A glycine is an unusual thing to find in the middle of a helix, where its lack of a side chain leaves a low spot among bulkier neighbors. One sits on the surface of our target, an antitoxin VbhA domain-containing protein from Lachnospiraceae.

The target sequence: MNYDKRFSDKAIKYLERVKKAGIENRQELDEISRQAYSDYREGILSEKEYGSIYALLIEYRYPR

The starting binder, an antibody Fv: VH: EVQLVQSGAEVKKPGESLKISCKGSGYTLTYIVIGWVRQMPGKGLEWMGIIFIEYNVARYSPSFQGQVTISADKSITTAYLQWSSLKASDTAMYYCARYELPPYAMIPELWGQGTLVTVSS VL: DIVMTQTPLSSPVTLGQPASISCRSSQSLLALEGINLLSWLQQRPGQPPRLLIYEASNRASGVPDRFSGSGAGTDFTLKISRVEAEDVGVYYCMQTKELPSTFGGGTKVEIK

Structure prediction before any mutation:
Amino acid sequence: MNYDKRFSDKAIKYLERVKKAGIENRQELDEISRQAYSDYREGILSEKEYGSIYALLIEYRYPR
Amino acid sequence: EVQLVQSGAEVKKPGESLKISCKGSGYTLTYIVIGWVRQMPGKGLEWMGIIFIEYNVARYSPSFQGQVTISADKSITTAYLQWSSLKASDTAMYYCARYELPPYAMIPELWGQGTLVTVSS
Amino acid sequence: DIVMTQTPLSSPVTLGQPASISCRSSQSLLALEGINLLSWLQQRPGQPPRLLIYEASNRASGVPDRFSGSGAGTDFTLKISRVEAEDVGVYYCMQTKELPSTFGGGTKVEIK
Repeated sequence: MNYDKRFSDKAIKYLERVKKAGIENRQELDEISRQAYSDYREGILSEKEYGSIYALLIEYRYPR
Repeated sequence: EVQLVQSGAEVKKPGESLKISCKGSGYTLTYIVIGWVRQMPGKGLEWMGIIFIEYNVARYSPSFQGQVTISADKSITTAYLQWSSLKASDTAMYYCARYELPPYAMIPELWGQGTLVTVSS
Repeated sequence: DIVMTQTPLSSPVTLGQPASISCRSSQSLLALEGINLLSWLQQRPGQPPRLLIYEASNRASGVPDRFSGSGAGTDFTLKISRVEAEDVGVYYCMQTKELPSTFGGGTKVEIK
């Protein structure tokens, strides 16, 4: 049951990369966005995984 | 069947508040992005903003930043567009749309039917 | 902001004849791996917008094959091979490469 809700190592690494980049490193945020989108399109990331990464990317890339 | 159903038409006076809704059915709102689009009478489409409902993350077009509030209640699968003080220039049709993830592709087969807002003194 | 420019503003077409609509963006819409983040929408009179084409050239579900999209970078085209009465409406291009997302000004297709 817990395994059905766990994110893959790759998804977790994306989330940590976003946090490490912060709001100031826009080049890294754009690179993360590029790579995560590609992995989602190729089925490497699930919709749930990519959705979480995308939400965090929006917060950091387009801060209030 | 998956649908977006918007609240009914509104006739308001300048200075009044308004909150219109866009309710999704046929699925949960988890991992869903809802966008709002304005169409002034006889004019084209204008992107107002989006909300990522699960995380309550909203982003606005600069033209609408500070003019409207986009919010959601994920427990009832509903997104909102809200004005604290309407102006006559807010008279328009307002559409909601569901974006596929990612929203860059904008793969919505789903648009709400529209909410006509008329603001006149 | 990425500016989207459509031509023509109006396209009166004889029934059964082709129509072609142009969209130009102020910045490249090319994302990674050859994907152009450009969509085409149709709005029939009195109706909400409907997705026709995504990623510049892919037809959305239920869209007839007389609709085709092409182009890359900053120049895109929507073609209707044989216009039918139901194709009357306004067509918009839309970019989703960056926020804010932006629309072209629209092209009205009508039967003359």

Each step made one change to the parent sequence, meaning the best design up to that point. All structures and shifts in binding here came from a computer model's assessment of each variant's interface, and none was measured. Residues are numbered sequentially along each chain, not by an antibody scheme.

## Step 1: Heavy-chain R59Y

Heavy-chain Arg59, in CDR-H2, became tyrosine. The starting binder could not be placed reliably on the target, so the arginine's contacts were unknown. Carrying R59Y, the binder was predicted to be about as strong as before. Its placement remained uncertain, and the change was dropped.

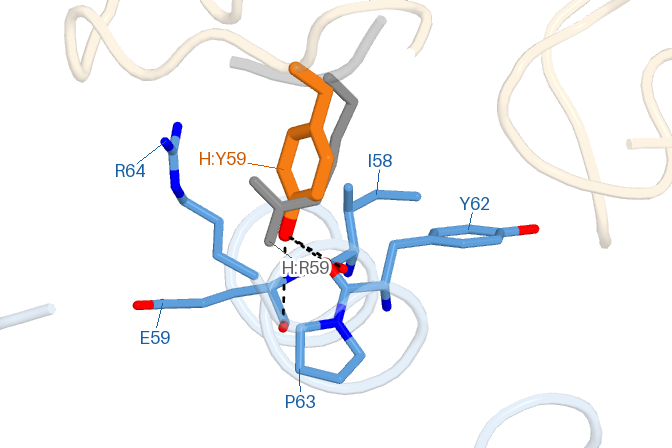
Heavy-chain R59Y, with the old side chain in gray, the new one in orange, and target residues including Ile58, Tyr62 and Arg64 in blue. Dashes in these pictures mark polar contacts in a single prediction; only those that persist from model to model count as bonds in the text.

## Step 2: Heavy-chain L29S

In CDR-H1, serine replaced heavy-chain Leu29, whose contacts were likewise unknown. Swapped into the parent sequence, L29S boosted predicted binding. The model now settled on a binding position, with Ser29 hydrogen bonded to target Glu47. A small hydroxyl group probably suited that acidic neighbor better than a greasy leucine did. The change was kept.

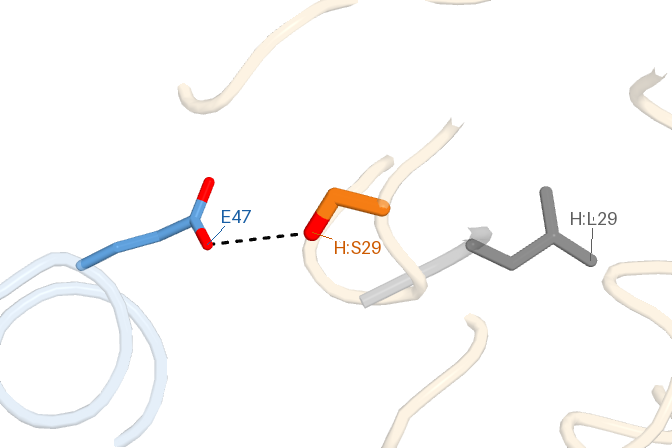
Heavy-chain L29S beside target Glu47, with the old binder laid onto the new pose.

## Step 3: Heavy-chain F52R

Heavy-chain Phe52, in CDR-H2, lay against the target's helical glycine, Gly51, along with Tyr54 and Ala55. With arginine in its place, the call was that predicted binding fell sharply. No reliable complex emerged. The ring had presumably covered a shallow, nonpolar patch that offered little to a charged side chain. Phe52 stayed.

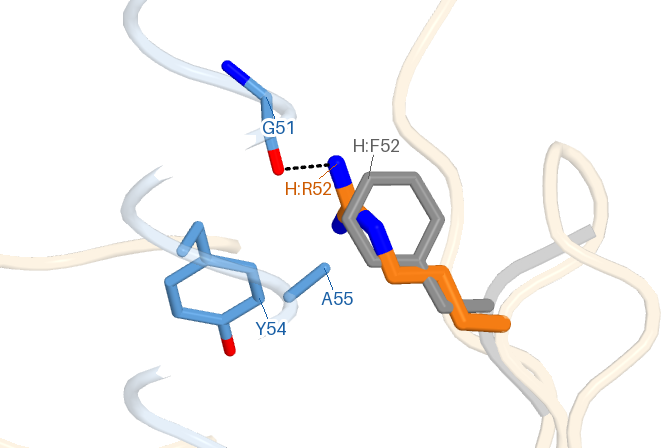
Heavy-chain F52R with target Gly51, Tyr54 and Ala55.

## Step 4: Heavy-chain R59Y

Tyrosine was tried again, now with Ser29 present. Heavy-chain Arg59 touched target Ile58 and Tyr62 and hydrogen bonded to the Tyr62 backbone, close to the like charge of target Arg64. R59Y left the binder's modelled hold on the target looser, and was rejected. The variant had no dependable placement, but any relief from charge repulsion apparently failed to repay what arginine had provided.

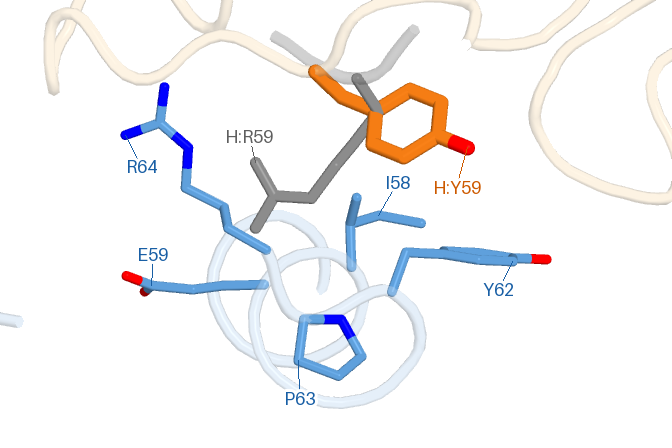
Heavy-chain R59Y with target Ile58, Glu59, Tyr62, Pro63 and Arg64.

## Step 5: Heavy-chain R59F

The same arginine, resting against target Ile58 and Tyr62, became phenylalanine. Relative to the parent sequence, R59F was predicted to disfavor complex formation. Again the binder's position was unresolved. Both rings had now fared poorly, suggesting that the trouble went beyond tyrosine's hydroxyl. Arg59 remained.

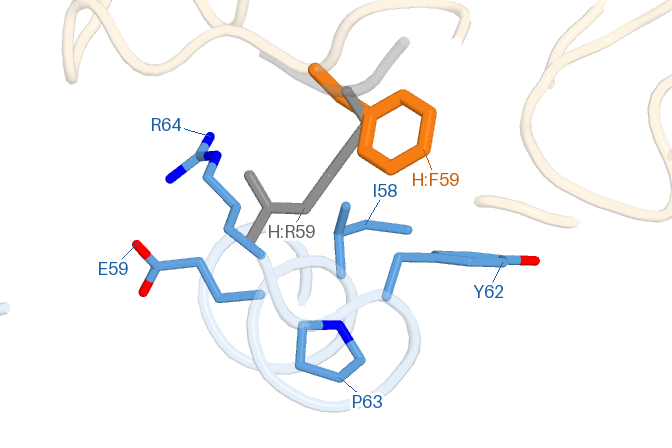
Heavy-chain R59F with target residues including Ile58, Tyr62 and Arg64.

## Step 6: Heavy-chain Y31N

Heavy-chain Tyr31, in CDR-H1, leaned on target Glu47, Lys48 and Gly51. With asparagine there, the binder was expected to bind more avidly. Asn31 traded that packing for a hydrogen bond to the backbone of target Glu47, so a compact polar group seemed to fit this end of the helix better than a ring. Y31N joined the parent sequence.

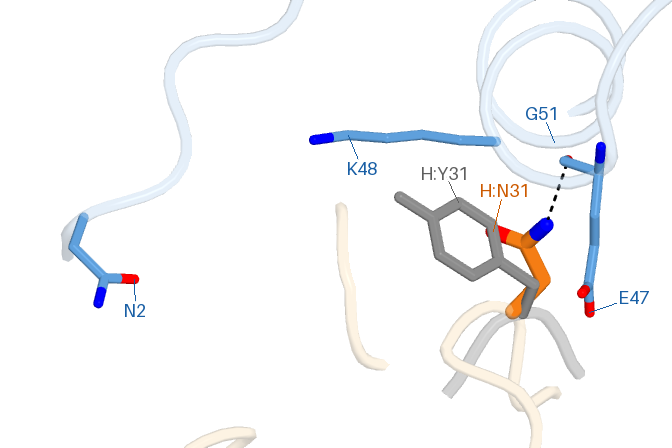
Heavy-chain Y31N with target residues including Glu47, Lys48 and Gly51.

## Step 7: Heavy-chain V57I

Heavy-chain Val57, a CDR-H2 residue touching target Glu59, grew by one carbon to isoleucine. Carrying V57I, the binder was probably no different in strength, according to the model. Ile57 reached target Ala55 as well as Glu59, but the extra contact apparently added little. Valine was retained.

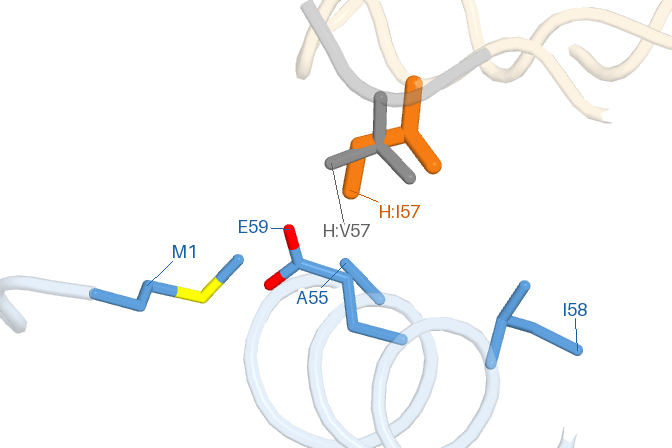
Heavy-chain V57I with target residues including Ala55, Ile58 and Glu59.

## Step 8: Light-chain L32R

Light-chain Leu32, in CDR-L1, rested against target Asp30 and Arg34. Swapped into the parent sequence, an arginine here impaired predicted binding.

Arg32 sat near target Arg34, and repulsion between them may explain why the binder shifted. Heavy-chain Ser29 and Asn31 lost their hydrogen bonds to target Glu47, while heavy-chain Tyr55 exchanged a bond to target Ser52 for one to the Gly51 backbone. New heavy-chain packing against target Tyr54 and Tyr62 evidently did not compensate, and the change was discarded.

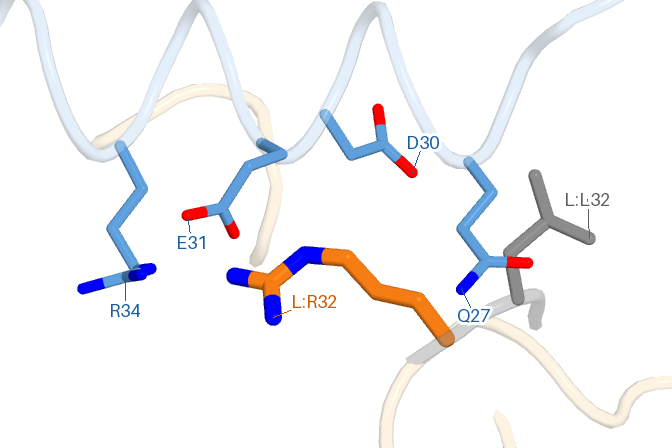
Light-chain L32R with target Gln27, Asp30, Glu31 and Arg34, the old binder laid onto the new pose.

## Step 9: Heavy-chain R59N

Asparagine replaced heavy-chain Arg59, which at this point touched target Tyr62 and Arg64 and hydrogen bonded to the Tyr62 backbone. The computed call for R59N was that binding went down.

Asn59 kept the hydrogen bond but packed against target Ile58 instead, and heavy-chain Leu101 lost contact with target Tyr50. Taken with the two aromatic variants, this suggested that arginine's long, flexible side chain was useful for bonding and packing at once. It stayed.

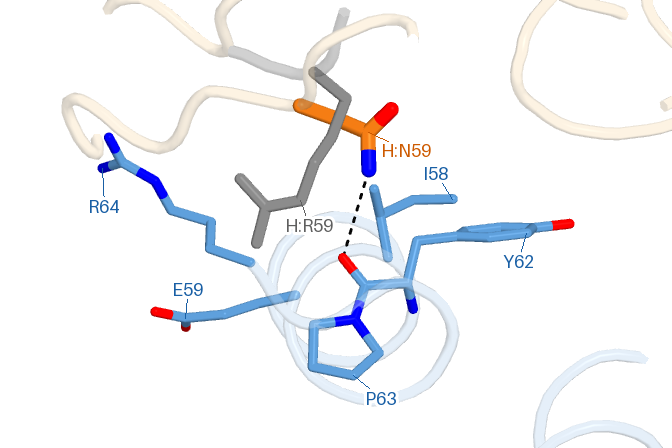
Heavy-chain R59N with target residues including Ile58, Tyr62 and Arg64.

## Step 10: Heavy-chain A58I

Heavy-chain Ala58, in CDR-H2, made no consistent contact with the target. Changing it to isoleucine left the binder's predicted hold much tighter, and A58I was carried forward.

Ile58 made no consistent contact either. Elsewhere, heavy-chain Val57 now met target Ile58 and light-chain Glu33 formed a salt bridge with target Arg34, while heavy-chain Leu101 left target Tyr50. The larger side chain may have braced its loop, although the contacts alone did not explain so large a gain.

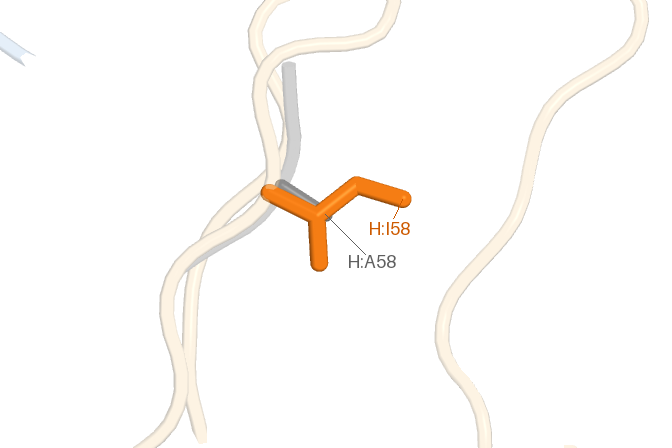
Heavy-chain A58I, with no target residue close enough to be drawn.

## Step 11: Heavy-chain Y55S

Heavy-chain Tyr55, in CDR-H2, covered target Gly51, Ser52 and Ala55 and hydrogen bonded to both the side chain and backbone of Ser52. Relative to the parent sequence, serine here seemed to disfavor the modelled complex.

Ser55 only grazed target Ala55. Heavy-chain Phe52 traded target Gly51 for Ile58, which heavy-chain Val57 no longer touched, and light-chain Glu98 gained a hydrogen bond to target Tyr62. Serine was probably too short to cover the helix, so Tyr55 stayed.

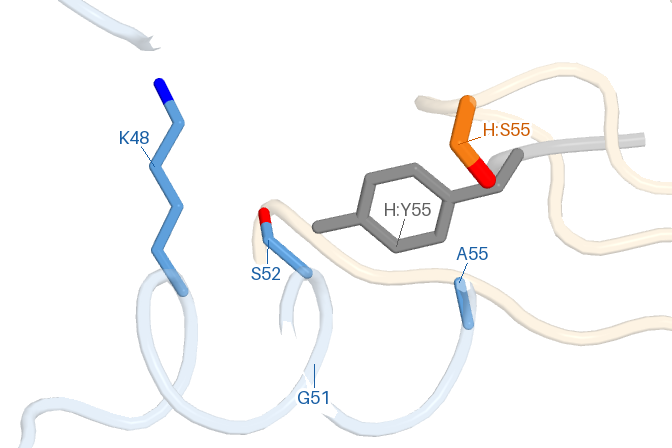
Heavy-chain Y55S with target Lys48, Gly51, Ser52 and Ala55.

## Step 12: Heavy-chain N31Y

Heavy-chain Asn31, hydrogen bonded to the backbone of target Glu47, went back to tyrosine. With N31Y, the binder was expected to bind far less avidly. The ring lay against target Glu47 and Lys48 without making that bond. This agreed with step 6, implying that a well-placed polar contact was worth more here than bulk. Asn31 was retained.

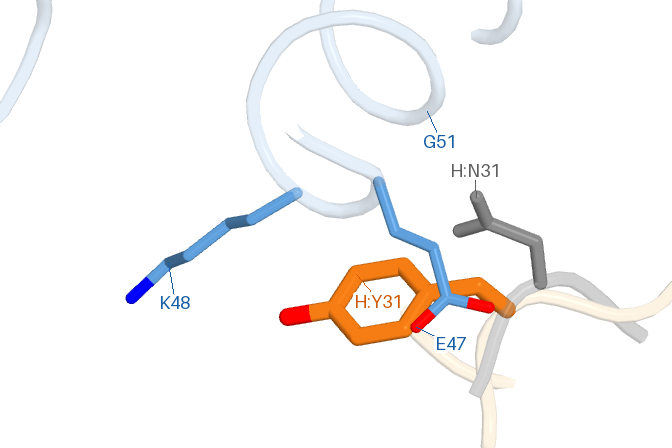
Heavy-chain N31Y with target Glu47, Lys48 and Gly51.

## Step 13: Heavy-chain P102L

Leucine replaced heavy-chain Pro102, a CDR-H3 residue that just brushed target Tyr37, Tyr50 and Tyr54. Carrying P102L, the binder was predicted to be much stronger, and it became the parent sequence.

The Leu102 backbone hydrogen bonded to target Tyr54. Proline restricts the backbone and lacks an amide hydrogen, so replacing it plausibly let the loop settle into a better shape. The heavy-chain Pro103 backbone gained a bond to target Arg61, and heavy-chain Tyr104 and Phe52 reached target Asp30 and Ile58, respectively. In exchange, target Arg34 lost its contact with light-chain Leu32 and its salt bridge with light-chain Glu33, and the light-chain Leu99 backbone lost a bond to target Tyr62.

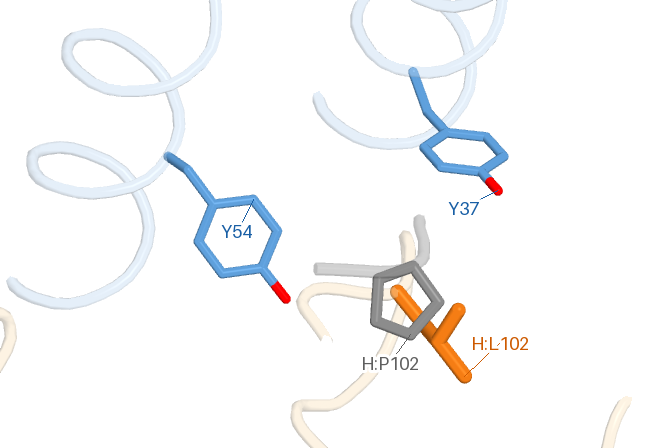
Heavy-chain P102L with target Tyr37 and Tyr54.

## Step 14: Heavy-chain F52Y

Heavy-chain Phe52 now lay across target Gly51, Tyr54, Ala55 and Ile58. Swapped into the parent sequence, tyrosine did not appreciably alter predicted binding. It preserved those contacts and added a hydrogen bond to the target Gly51 backbone. Given the result with arginine, the ring appeared to be what mattered. Phenylalanine stayed.

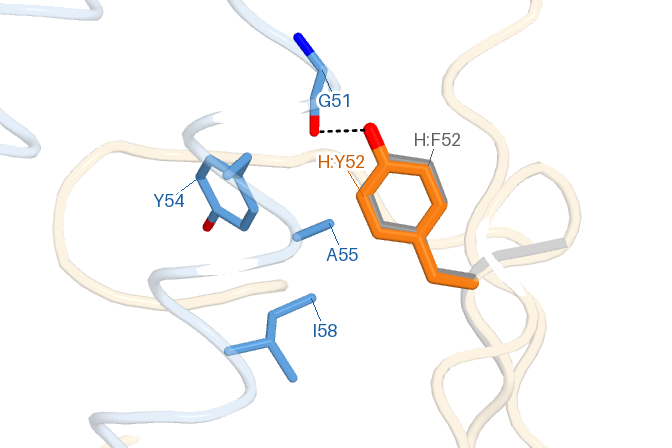
Heavy-chain F52Y with target Gly51, Tyr54, Ala55 and Ile58.

## Step 15: Heavy-chain P103L

Heavy-chain Pro103, in CDR-H3, sat against target Tyr37 while its backbone hydrogen bonded to target Ser33 and Arg61. For leucine here, the model's call was weaker binding.

Leu103 still touched Tyr37 but made neither bond. The backbone bonds from heavy-chain Leu102 to target Tyr54 and from light-chain Lys97 to target Arg26 also vanished, though some contacts formed elsewhere. Unlike its former neighbor, this proline probably held the loop in a useful shape, and it was kept.

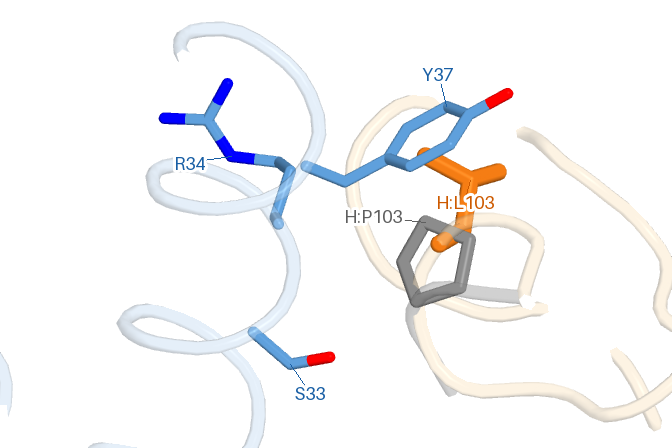
Heavy-chain P103L with target Ser33, Arg34 and Tyr37.

## Step 16: Light-chain E98L

Light-chain Glu98, in CDR-L3, made only glancing contact with target Tyr62. Changing it to leucine left the binder's computed hold about as it was. Leu98 merely skimmed target Arg26 and Tyr62, suggesting a position too peripheral for this switch in chemistry to matter. The change was not adopted.

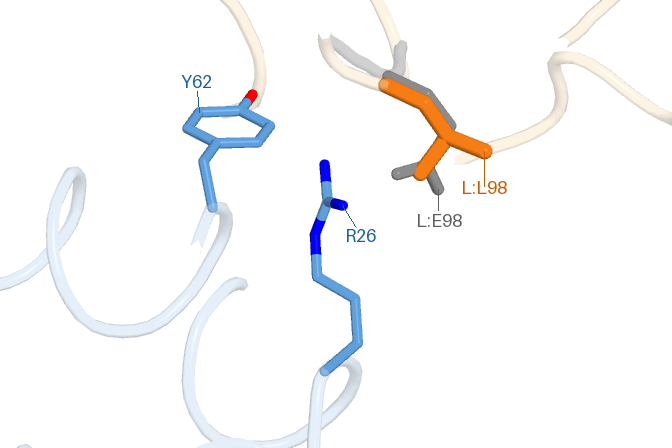
Light-chain E98L with target Arg26 and Tyr62.

## Step 17: Heavy-chain Y55F

Heavy-chain Tyr55, lying over target Gly51, Ser52 and Ala55 and hydrogen bonded to Ser52, became phenylalanine. Relative to the parent sequence, Y55F seemed to leave predicted complex formation unaffected. Phe55 covered the same residues without the hydrogen bonds, and heavy-chain Phe52 lost touch with target Ile58. Set beside the serine variant, this pointed to the ring as tyrosine's main contribution. The parent sequence stood.

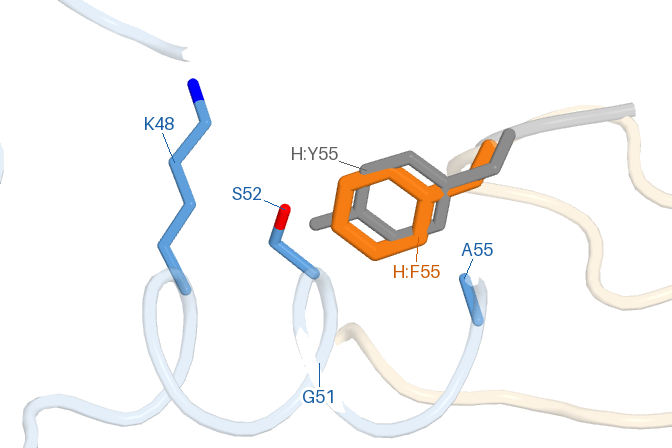
Heavy-chain Y55F with target Lys48, Gly51, Ser52 and Ala55.

## What this target wants

The best design carried heavy-chain L29S/Y31N/A58I/P102L. It ranked far above the start in predicted binding, and its interface was modelled with confidence.

Its sequence: VH: EVQLVQSGAEVKKPGESLKISCKGSGYTSTNIVIGWVRQMPGKGLEWMGIIFIEYNVIRYSPSFQGQVTISADKSITTAYLQWSSLKASDTAMYYCARYELLPYAMIPELWGQGTLVTVSS VL: DIVMTQTPLSSPVTLGQPASISCRSSQSLLALEGINLLSWLQQRPGQPPRLLIYEASNRASGVPDRFSGSGAGTDFTLKISRVEAEDVGVYYCMQTKELPSTFGGGTKVEIK

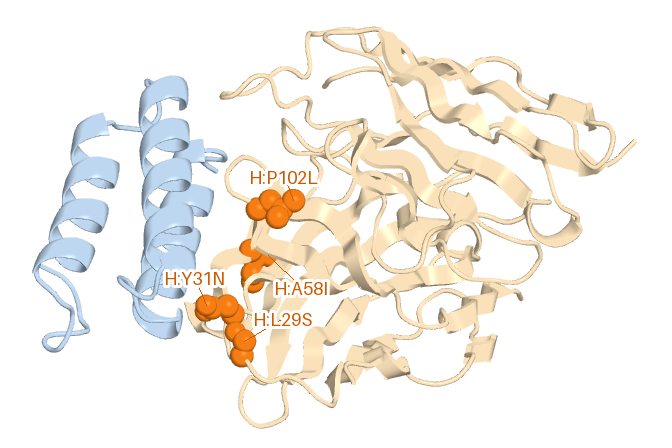
The whole final complex, with the target in pale blue, the binder in pale orange and the side chains that differ from the start as orange spheres.

The predictions favored aromatic rings at heavy-chain positions 52 and 55, covering the low spot around target Gly51 and Ala55, with hydroxyl groups optional. Beside target Glu47, they favored small hydrogen-bonding residues, namely heavy-chain Ser29 and Asn31. At target Tyr62, heavy-chain Arg59 did best of the residues tried, despite the positive charge nearby.

In CDR-H3, the preferred pairing was heavy-chain Leu102 and Pro103, whose backbones bonded to target Tyr54, Ser33 and Arg61. Heavy-chain Leu101, Ala105 and Met106 also gathered around target Tyr54, though they were never varied. Isoleucine was strongly preferred to alanine at heavy-chain position 58, apparently through an indirect effect.

The predictions argued against arginine at heavy-chain position 52 or at light-chain position 32, near target Arg34. On the heavy chain, they also disfavored bulky residues at 29 and 31, serine at 55, a ring or a short amide at 59, and leucine in place of Pro103.